The target was a thiol-disulfide isomerase/thioredoxin from Actinomycetes.

Target sequence: MSDTLVLTAADLGGPLGERATLVQFSTAFCQPCRAARRVLGEVGAMLDGVEYVEIDAESHLDLVRRLDVLRTPTVLVLDAEGRVATRADGPPTKPAVIAALGTVL

Starting antibody Fv, with its heavy chain (HC) and light chain (LC) each numbered sequentially: VH: QVQLQESGPGLVKPSQTLSLTCSFSGFSLSTSGSGVGWIRQPSGKGLEWLAHILWSGVKTYNPSLKSRLTISKDTSKNQVSLKITSVTAADTAVYFCAHSESLNFASAYWGQGTLVTVSS VL: DIQMTQSTSSLSASVGDRVTITCRASQSVDTLLNWYQQKPGKAVKLLIYYASKLQSGVPSRFSGSGSGTDYTLTISSLQQEDFATYFCQQTYNVPFTFGQGTKLEIK

Predicted starting complex, target first:
């Protein structure tokens, strides 16, 4: 397929999840980011080895440009190696997040 | 045809560790989306979900019990195990294992259950 | 924890009746709601998942509906074998909690 984008622990400001990592790009004034945060945080807390990481887009402009983040929330599902498997623009539903995790677990 | 069967000690003394085994056939826990969960029912009471293990080895636990629970699988033997440490009379229940098929945590097929009594 | 409430603990009905069993969640569960049937001496049976999806092998007289916090299980024409206890369960968030059950009895 297309070449896979890879995020590192340095990009995230912390370790990758052992099994998967859920990443949200957010801003302080993003109301739908609250819904995404709740869903992603709940999934990460529910499944051992799945980490949730939230990245403030306004303080990470180099990363935002590299990943072409055009709006918030932007949600990424990373595999154990940090490869981007799924990308969603806008707040995902919990069933959609879980389905995306099925592709990398 | 999917079948699951629980086995356990029947009687356990307080403070000991309860060990349960789910043996199953008709599905493989190596199949993507597949999982096995544990549910218990104290006599005359409702159902309480305990834990789930997925084909990938990913686990999820009831948070109120997580410090006492360990779920594990042996995919080659078609078995899933649950351990509950430091048992009390409150752990007396019928214990069920169940298969979920599509990463939805819906318990599609259940075992018949095994009674575990915690008594001194 | 998300509390699941089945407001009716026991319900009497006759063969042929249309029966509706309700389940309310303490917060939205976004259609991540299952219905189960339990009979003494038999394995628990999944009837409905995702609020409205019929499990394979379950008769079409069973249906599920609802969204948000309010969900129903309907049996369109009650059969003798349908007398059992029915539980709802949410799988939106851990712990995956069950309702206390509704026992459906012969009138």
């Amino acid at each position: 397929m297309s070449d896979t984008l890879v995020l590192t622990a340095a990009d995230l400001g912390g370790p990758l999840g052992e099994r998967a990592t859920l990443v949200q790009f957010s801003t302080a004034f993003c109301q739908p980011c609250r819904a995404a945060r709740r869903v992603l945080g709940e999934v990460g807390a529910m499944l051992d080895g799945v980490e949730y990481v939230e990245i403030d887009a306004e303080s990470h402009l180099d990363l935002v440009r590299r990943l072409d983040v055009l709006r918030t929330p932007t949600v990424l599902v990373l595999d154990a190696e940090g490869r981007v498997a799924t990308r969603a623009d806008g707040p995902p539903t919990k069933p959609a997040v879980i389905a995306a995790l099925g592709t990398v677990l | 045809q999917v079948q699951l069967q629980e086995s356990g000690p029947g009687l356990v003394k307080p403070s000991q560790t309860l060990s349960l085994t789910c043996s199953f056939s008709g599905f493989s826990l190596s199949t993507s989306g597949s999982g096995v969960g544990w549910i218990r029912q104290p006599s005359g009471k409702g159902l309480e979900w305990l834990a789930h293990i997925l084909w990938s080895g990913v686990k999820t636990y009831n948070p109120s019990l997580k410090s006492r629970l360990t779920i594990s699988k042996d995919t080659s033997k078609n078995q899933v195990s649950l351990k509950i440490t430091s048992v009390t009379a409150a752990d007396t229940a019928v214990y069920f294992c169940a298969h979920s098929e599509s990463l939805n945590f819906a318990s599609a097929y259940w075992g018949q259950g095994t009674l575990v009594t915690v008594s001194s | 924890d998300i509390q699941m409430t089945q407001s009716t603990s026991s319900l009497s009905a006759s063969v042929g009746d249309r029966v509706t069993i309700t389940c309310r969640a303490s917060q939205s569960v976004d259609t991540l709601l299952n219905w189960y049937q339990q009979k003494p001496g038999k394995a628990v049976k999944l009837l409905i998942y995702y609020a409205s999806k019929l499990q394979s092998g379950v008769p079409s007289r069973f249906s599920g509906s609802g969204s948000g916090t309010d969900y129903t299980l309907t049996i369109s024409s009650l059969q003798q074998e349908d007398f059992a206890t029915y539980f709802c369960q949410q799988t939106y968030n851990v712990p995956f909690t069950f309702g206390q059950g509704t026992k459906l009895e012969i009138k």

Every complex here was modelled and every binding outcome predicted, with nothing measured.

The first step was HC Ser32Gly, in CDR-H1, and the variant was predicted to associate less readily than the starting design. The serine had only grazed target Gly102, and the glycine variant could not be placed reliably. Glycine may have loosened the loop, but the contacts offered no explanation. The starting design remained the running best.

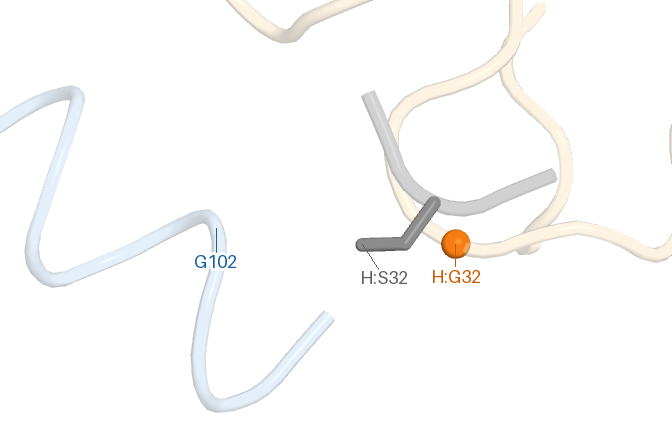
HC Ser32Gly near target Gly102, with the old side chain in gray, the new in orange and the target in blue. Here and below, any dashes link polar atoms that lie close in one sampled model; a bond that most other predictions lack is treated as absent in the text.

Next came HC Leu103Tyr, in CDR-H3. Predicted engagement of the target waned sharply. Leucine had rested against Ile98 on a target helix, a natural pairing of aliphatic side chains. With tyrosine there was no trustworthy model of the complex, so a poor fit for the larger, stiffer ring was only a guess. Leucine stayed.

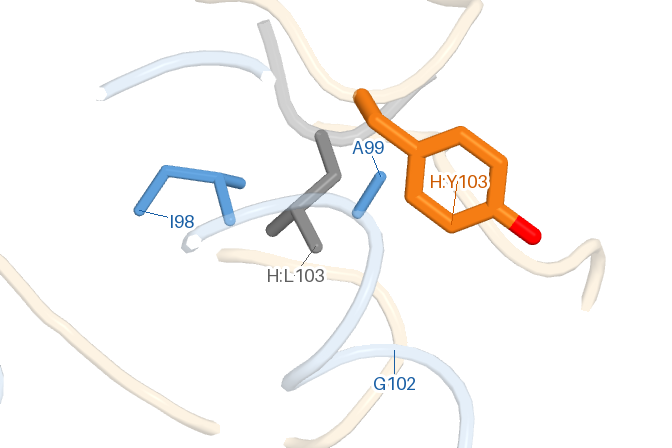
HC Leu103Tyr with target Ile98, Ala99 and Gly102.

In CDR-H2, HC Thr60Ala boosted predicted binding. Threonine had hydrogen-bonded to the backbone of target Met46, whereas alanine merely brushed Met46 and Leu47. Giving up a hydrogen bond can pay when it scarcely offsets the cost of stripping water from a hydroxyl, or when the side chain making it is cramped. This variant became the running best.

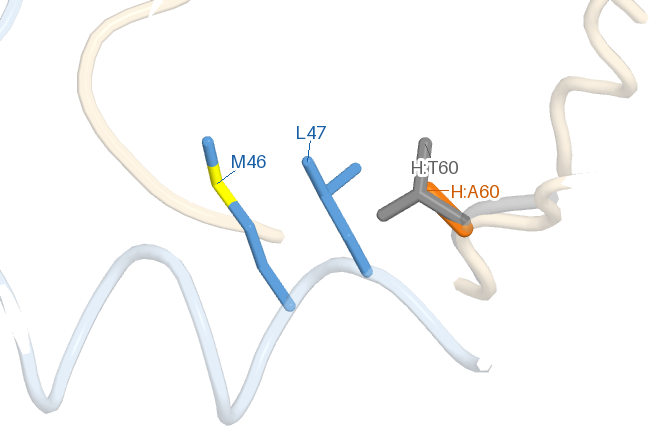
HC Thr60Ala beside target Met46 and Leu47.

On that background came HC Val58Ala, in the same loop, and predicted affinity went up. Valine had leaned on target Arg19, Leu47 and Leu105, while alanine kept only Arg19. Around it, however, HC Leu54 now met target Leu47, and the HC Gly57 backbone hydrogen-bonded to target Arg19.

The smaller side chain probably let the loop settle more snugly. That apparently outweighed losing the salt bridge from framework residue HC Lys66 to target Asp48, and bringing HC Lys59 near the similarly positive target Arg19. Both alanines were carried forward.

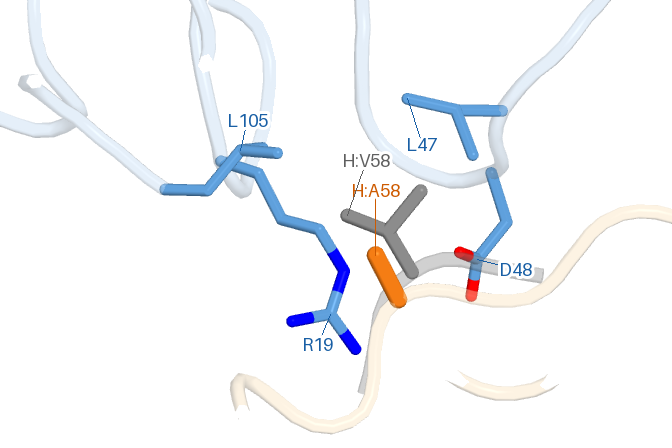
HC Val58Ala among target Arg19, Leu47, Asp48 and Leu105.

With LC Leu32His installed in CDR-L1, the antibody was expected to be a far inferior binder to the running best. Leucine had packed against target Pro95, whose nonpolar ring likely suited it better than the more polar histidine, which hardly reached it. The HC Lys66 salt bridge returned, but HC Lys59 lost a backbone hydrogen bond to target Asp48. The edit was dropped.

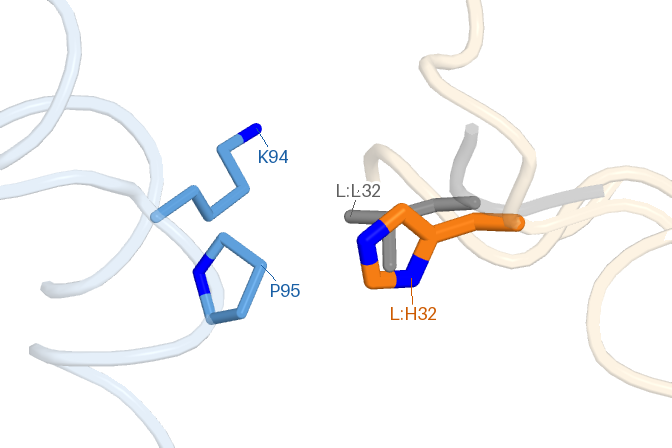
LC Leu32His next to target Lys94 and Pro95.

The HC Gly57Pro variant, back in CDR-H2, was predicted to associate much less readily than the running best. Glycine's backbone hydrogen bond to target Arg19 gave way to a glancing touch, and HC Ala58 lost its hold on that arginine too. Proline restricts the backbone and probably ruled out a shape that glycine allowed. New packing elsewhere, on target Leu101 and Pro95, did not compensate, and glycine was kept.

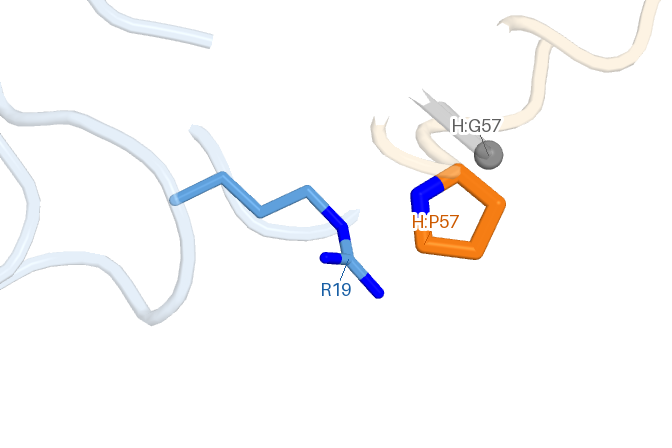
HC Gly57Pro and target Arg19.

The next step made LC Tyr92Leu, in CDR-L3, and modelled engagement fell steeply. Tyrosine had lain against target Lys94 while its backbone hydrogen-bonded to the same residue. An aromatic ring offers a broad surface for lysine's long hydrocarbon stem, which leucine may have failed to match, though the variant gave no dependable structure to check. Tyrosine remained.

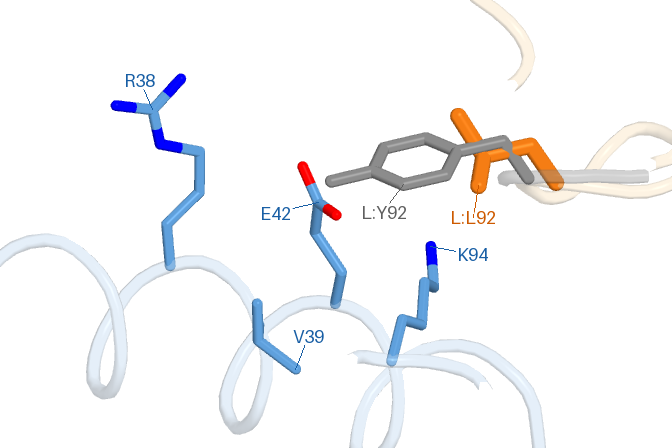
LC Tyr92Leu with target Arg38, Val39, Glu42 and Lys94.

In CDR-L1, LC Asp30Tyr greatly reduced predicted binding and was set aside. Aspartate had just skimmed target Pro95, and tyrosine found no lasting contact. Farther away, HC Leu54 left target Leu47 and HC Lys59 lost a backbone hydrogen bond to target Asp48, while the HC Lys66 salt bridge reappeared. Bulk at the rim may have shifted how the whole antibody sat.

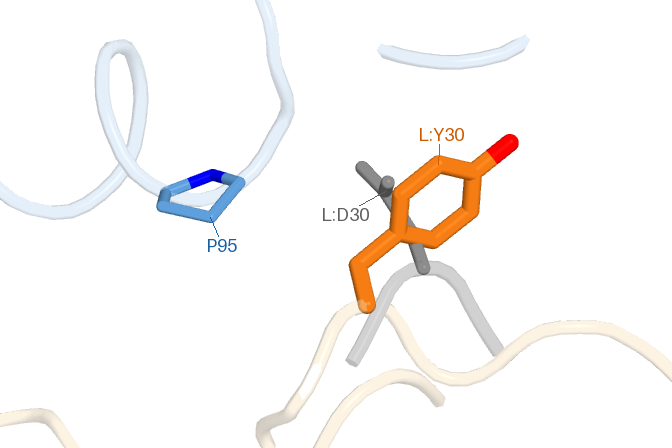
LC Asp30Tyr near target Pro95.

For LC Asp30Glu, at the same position, predicted affinity stayed about the same. Glutamate kept the negative charge and extended the faint contact with target Pro95 to Thr93 and Lys94, without forming a salt bridge. Such light touches seemed to add little, and the running best kept its aspartate.

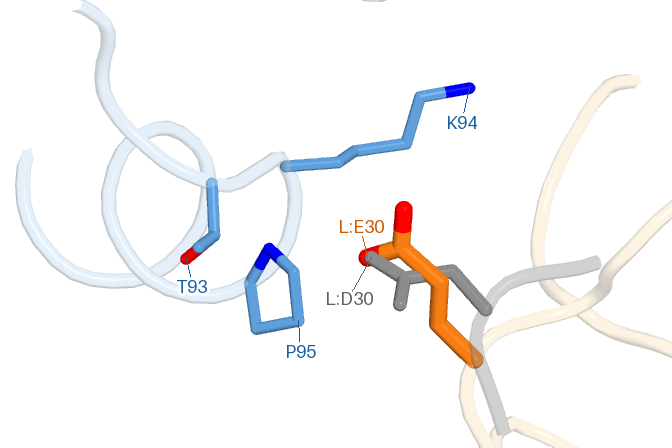
LC Asp30Glu alongside target Thr93, Lys94 and Pro95.

With HC Leu54Trp in CDR-H2, the design was computed to be a much poorer binder. Leucine had been nestled against target Leu47 ever since HC position 58 was trimmed. The large indole ring plausibly did not fit that space, although the variant's placement was too uncertain to show a clash. The edit went no further.

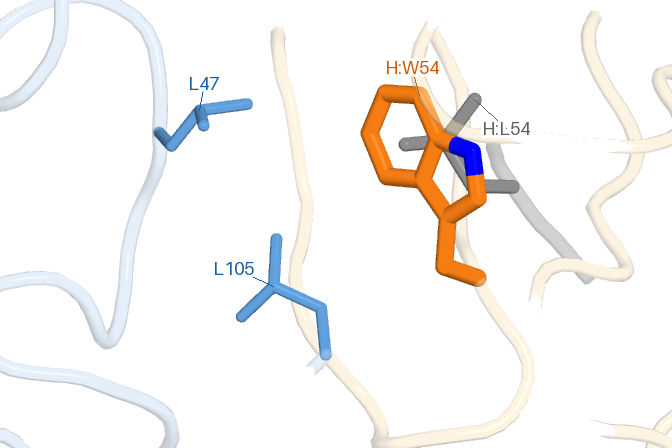
HC Leu54Trp with target Leu47 and Leu105.

Then came HC Ala58Ile, a variant predicted to associate far less readily than the running best. Where alanine touched only target Arg19, isoleucine also reached Leu47 and Leu105, as valine had. The HC Lys66 salt bridge came back, and HC Phe105 met target Leu47. But the HC Leu54 packing and HC Gly57 hydrogen bond vanished, suggesting that a branched side chain here made its own contacts at its neighbours' expense. Alanine stayed.

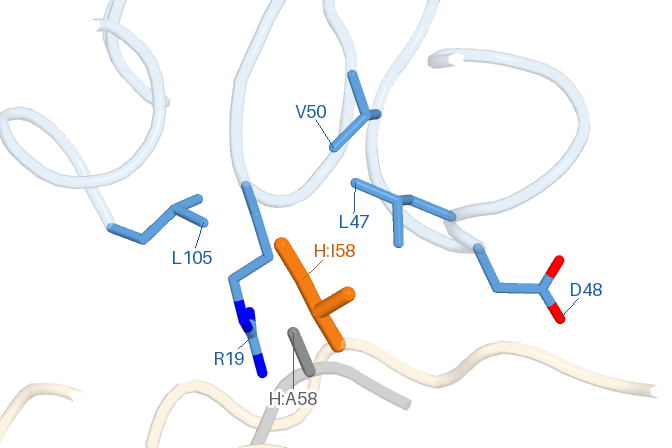
HC Ala58Ile among target Arg19, Leu47, Asp48, Val50 and Leu105.

After LC Asn93Glu, in CDR-L3, predicted engagement weakened greatly. The neutral asparagine had sat against target Glu42, and the edit put a negative charge beside that negative side chain. Repulsion was the simplest reading, and asparagine was retained.

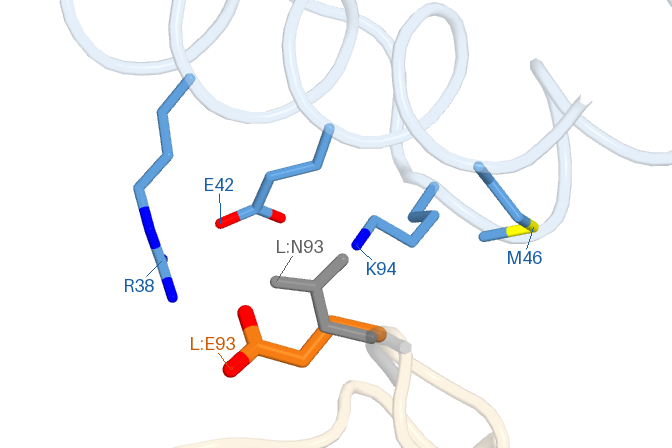
LC Asn93Glu with target Arg38, Glu42, Met46 and Lys94.

In CDR-H3, HC Leu103Lys left predicted binding essentially unaltered. Lysine traded leucine's contact with target Ile98 for Ala99 and Gly102. HC Leu54 gained packing on target Leu105, while HC Trp55 reached target Val104 and hydrogen-bonded to the Leu105 backbone. Meanwhile, HC Gly57 and HC Ala58 lost their interactions with target Arg19, and LC Asn93 came away from target Glu42. Gains and losses appeared to cancel, and the running best was unchanged.

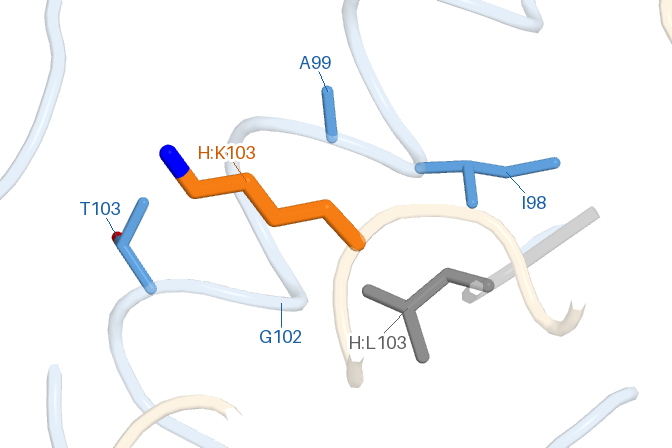
HC Leu103Lys beside target Ile98, Ala99, Gly102 and Thr103.

For LC Tyr92Asn, in CDR-L3, predicted affinity went down. Asparagine preserved tyrosine's packing and backbone hydrogen bond with target Lys94 and added hydrogen bonds to Glu42 and Lys94. The HC Lys66 salt bridge also returned. Yet LC Leu32 slipped off target Pro95, and HC Lys59 lost a backbone hydrogen bond to target Asp48. Taken with the leucine result, this suggested that the ring helped seat the antibody, and tyrosine was kept.

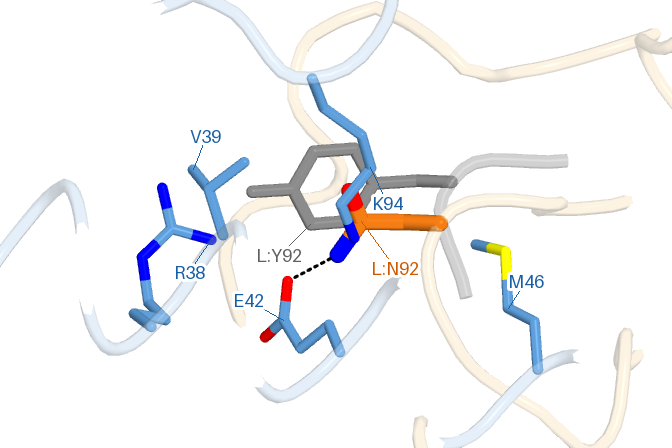
LC Tyr92Asn with target Arg38, Val39, Glu42, Met46 and Lys94.

With HC Ala60Val installed in CDR-H2, the antibody was predicted to be a far weaker binder. Valine grazed target Met46 and Leu47 just as alanine had, but HC Leu54 lost its packing on Leu47, and new contacts with target Leu101 and Pro95 did not make up for it. Valine and the original threonine both branch close to the backbone, so crowding could explain why both trailed alanine, which stayed.

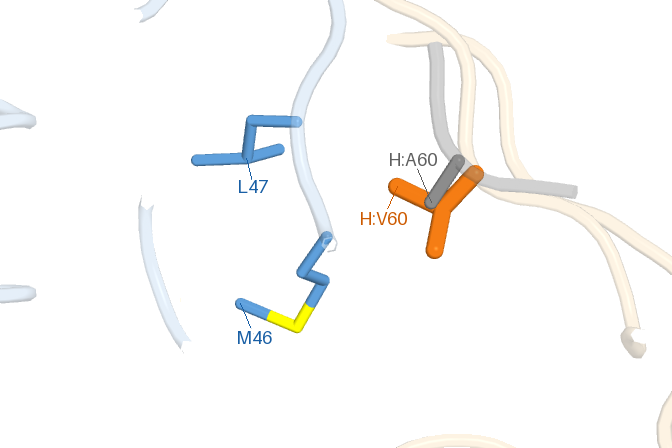
HC Ala60Val next to target Met46 and Leu47.

The HC Ser56Val variant, in the same loop, was expected to associate much less readily than the running best. Both residues made a backbone hydrogen bond to target Arg19 and lay against target Leu105. Elsewhere, LC Asp30 settled onto target Pro95 and HC Lys59 moved away from Arg19. These contacts did not explain the loss, though valine may have strained the turn. Serine was retained.

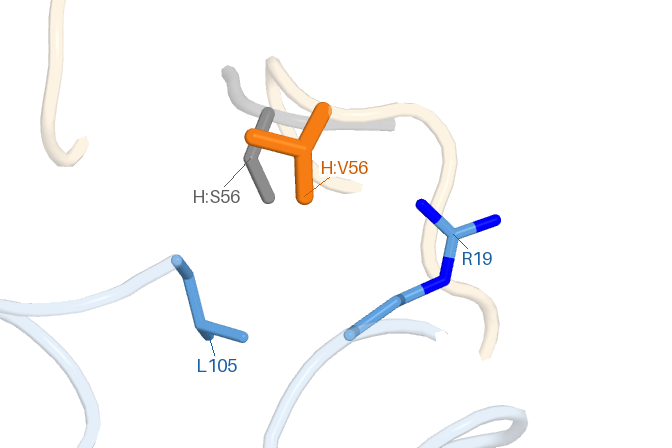
HC Ser56Val with target Arg19 and Leu105.

With LC Val94Arg, in CDR-L3, computed engagement dropped heavily. Arginine maintained valine's contact with target Met46 and added a hydrogen bond to the Ala45 backbone, while packing on target Leu105 and Pro95 appeared elsewhere. The contacts alone did not account for the result, but burying a charge beside methionine could have been costly. The edit was discarded.

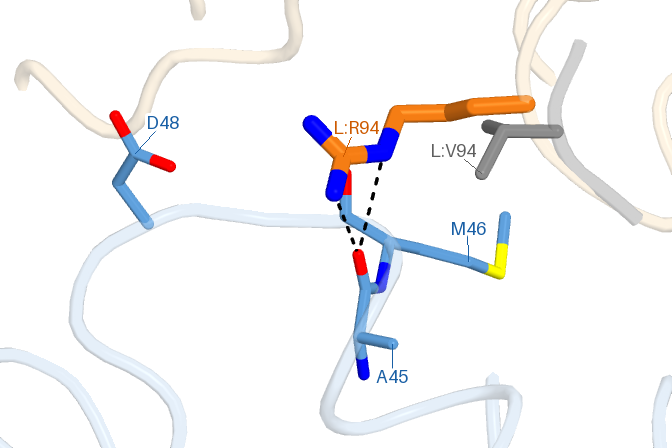
LC Val94Arg near target Ala45, Met46 and Asp48.

The best design overall carried HC Val58Ala and HC Thr60Ala. It was predicted to bind far better than the start, with a confidently modelled interface.

Final sequence: VH: QVQLQESGPGLVKPSQTLSLTCSFSGFSLSTSGSGVGWIRQPSGKGLEWLAHILWSGAKAYNPSLKSRLTISKDTSKNQVSLKITSVTAADTAVYFCAHSESLNFASAYWGQGTLVTVSS VL: DIQMTQSTSSLSASVGDRVTITCRASQSVDTLLNWYQQKPGKAVKLLIYYASKLQSGVPSRFSGSGSGTDYTLTISSLQQEDFATYFCQQTYNVPFTFGQGTKLEIK

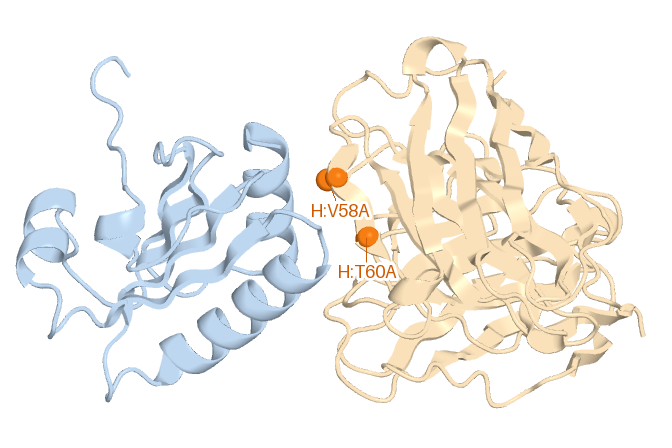
The whole final complex, with the target in pale blue, the binder in pale orange and the HC Val58Ala and HC Thr60Ala side chains as orange spheres.

The predictions favored a compact CDR-H2 whose backbone could reach the target, with HC Ser56 and HC Gly57 bonding to target Arg19 and HC Lys59 to target Asp48. Small alanines at HC 58 and 60 seemed to make room for this fit. Nonpolar side chains carried much of the rest: HC Leu54 on target Leu47, HC Trp55 on target Gly102 and Leu105, HC Leu103 on target Ile98, and LC Leu32 on target Pro95. HC Phe105, LC Val94 and LC Phe96 gathered around target Met46, although the phenylalanines and tryptophan were never varied.

The models also preferred aromatic LC Tyr92 against target Lys94 and neutral LC Asn93 beside target Glu42, while tolerating glutamate at LC 30 and lysine at HC 103. They disfavored added bulk, branching or proline in CDR-H2, glycine at HC 32, histidine at LC 32, tyrosine at HC 103 or LC 30, an acid facing target Glu42, and arginine against target Met46. Extra hydrogen bonds or a restored salt bridge were no guarantee of better predicted binding, and the edits that helped both made a side chain smaller.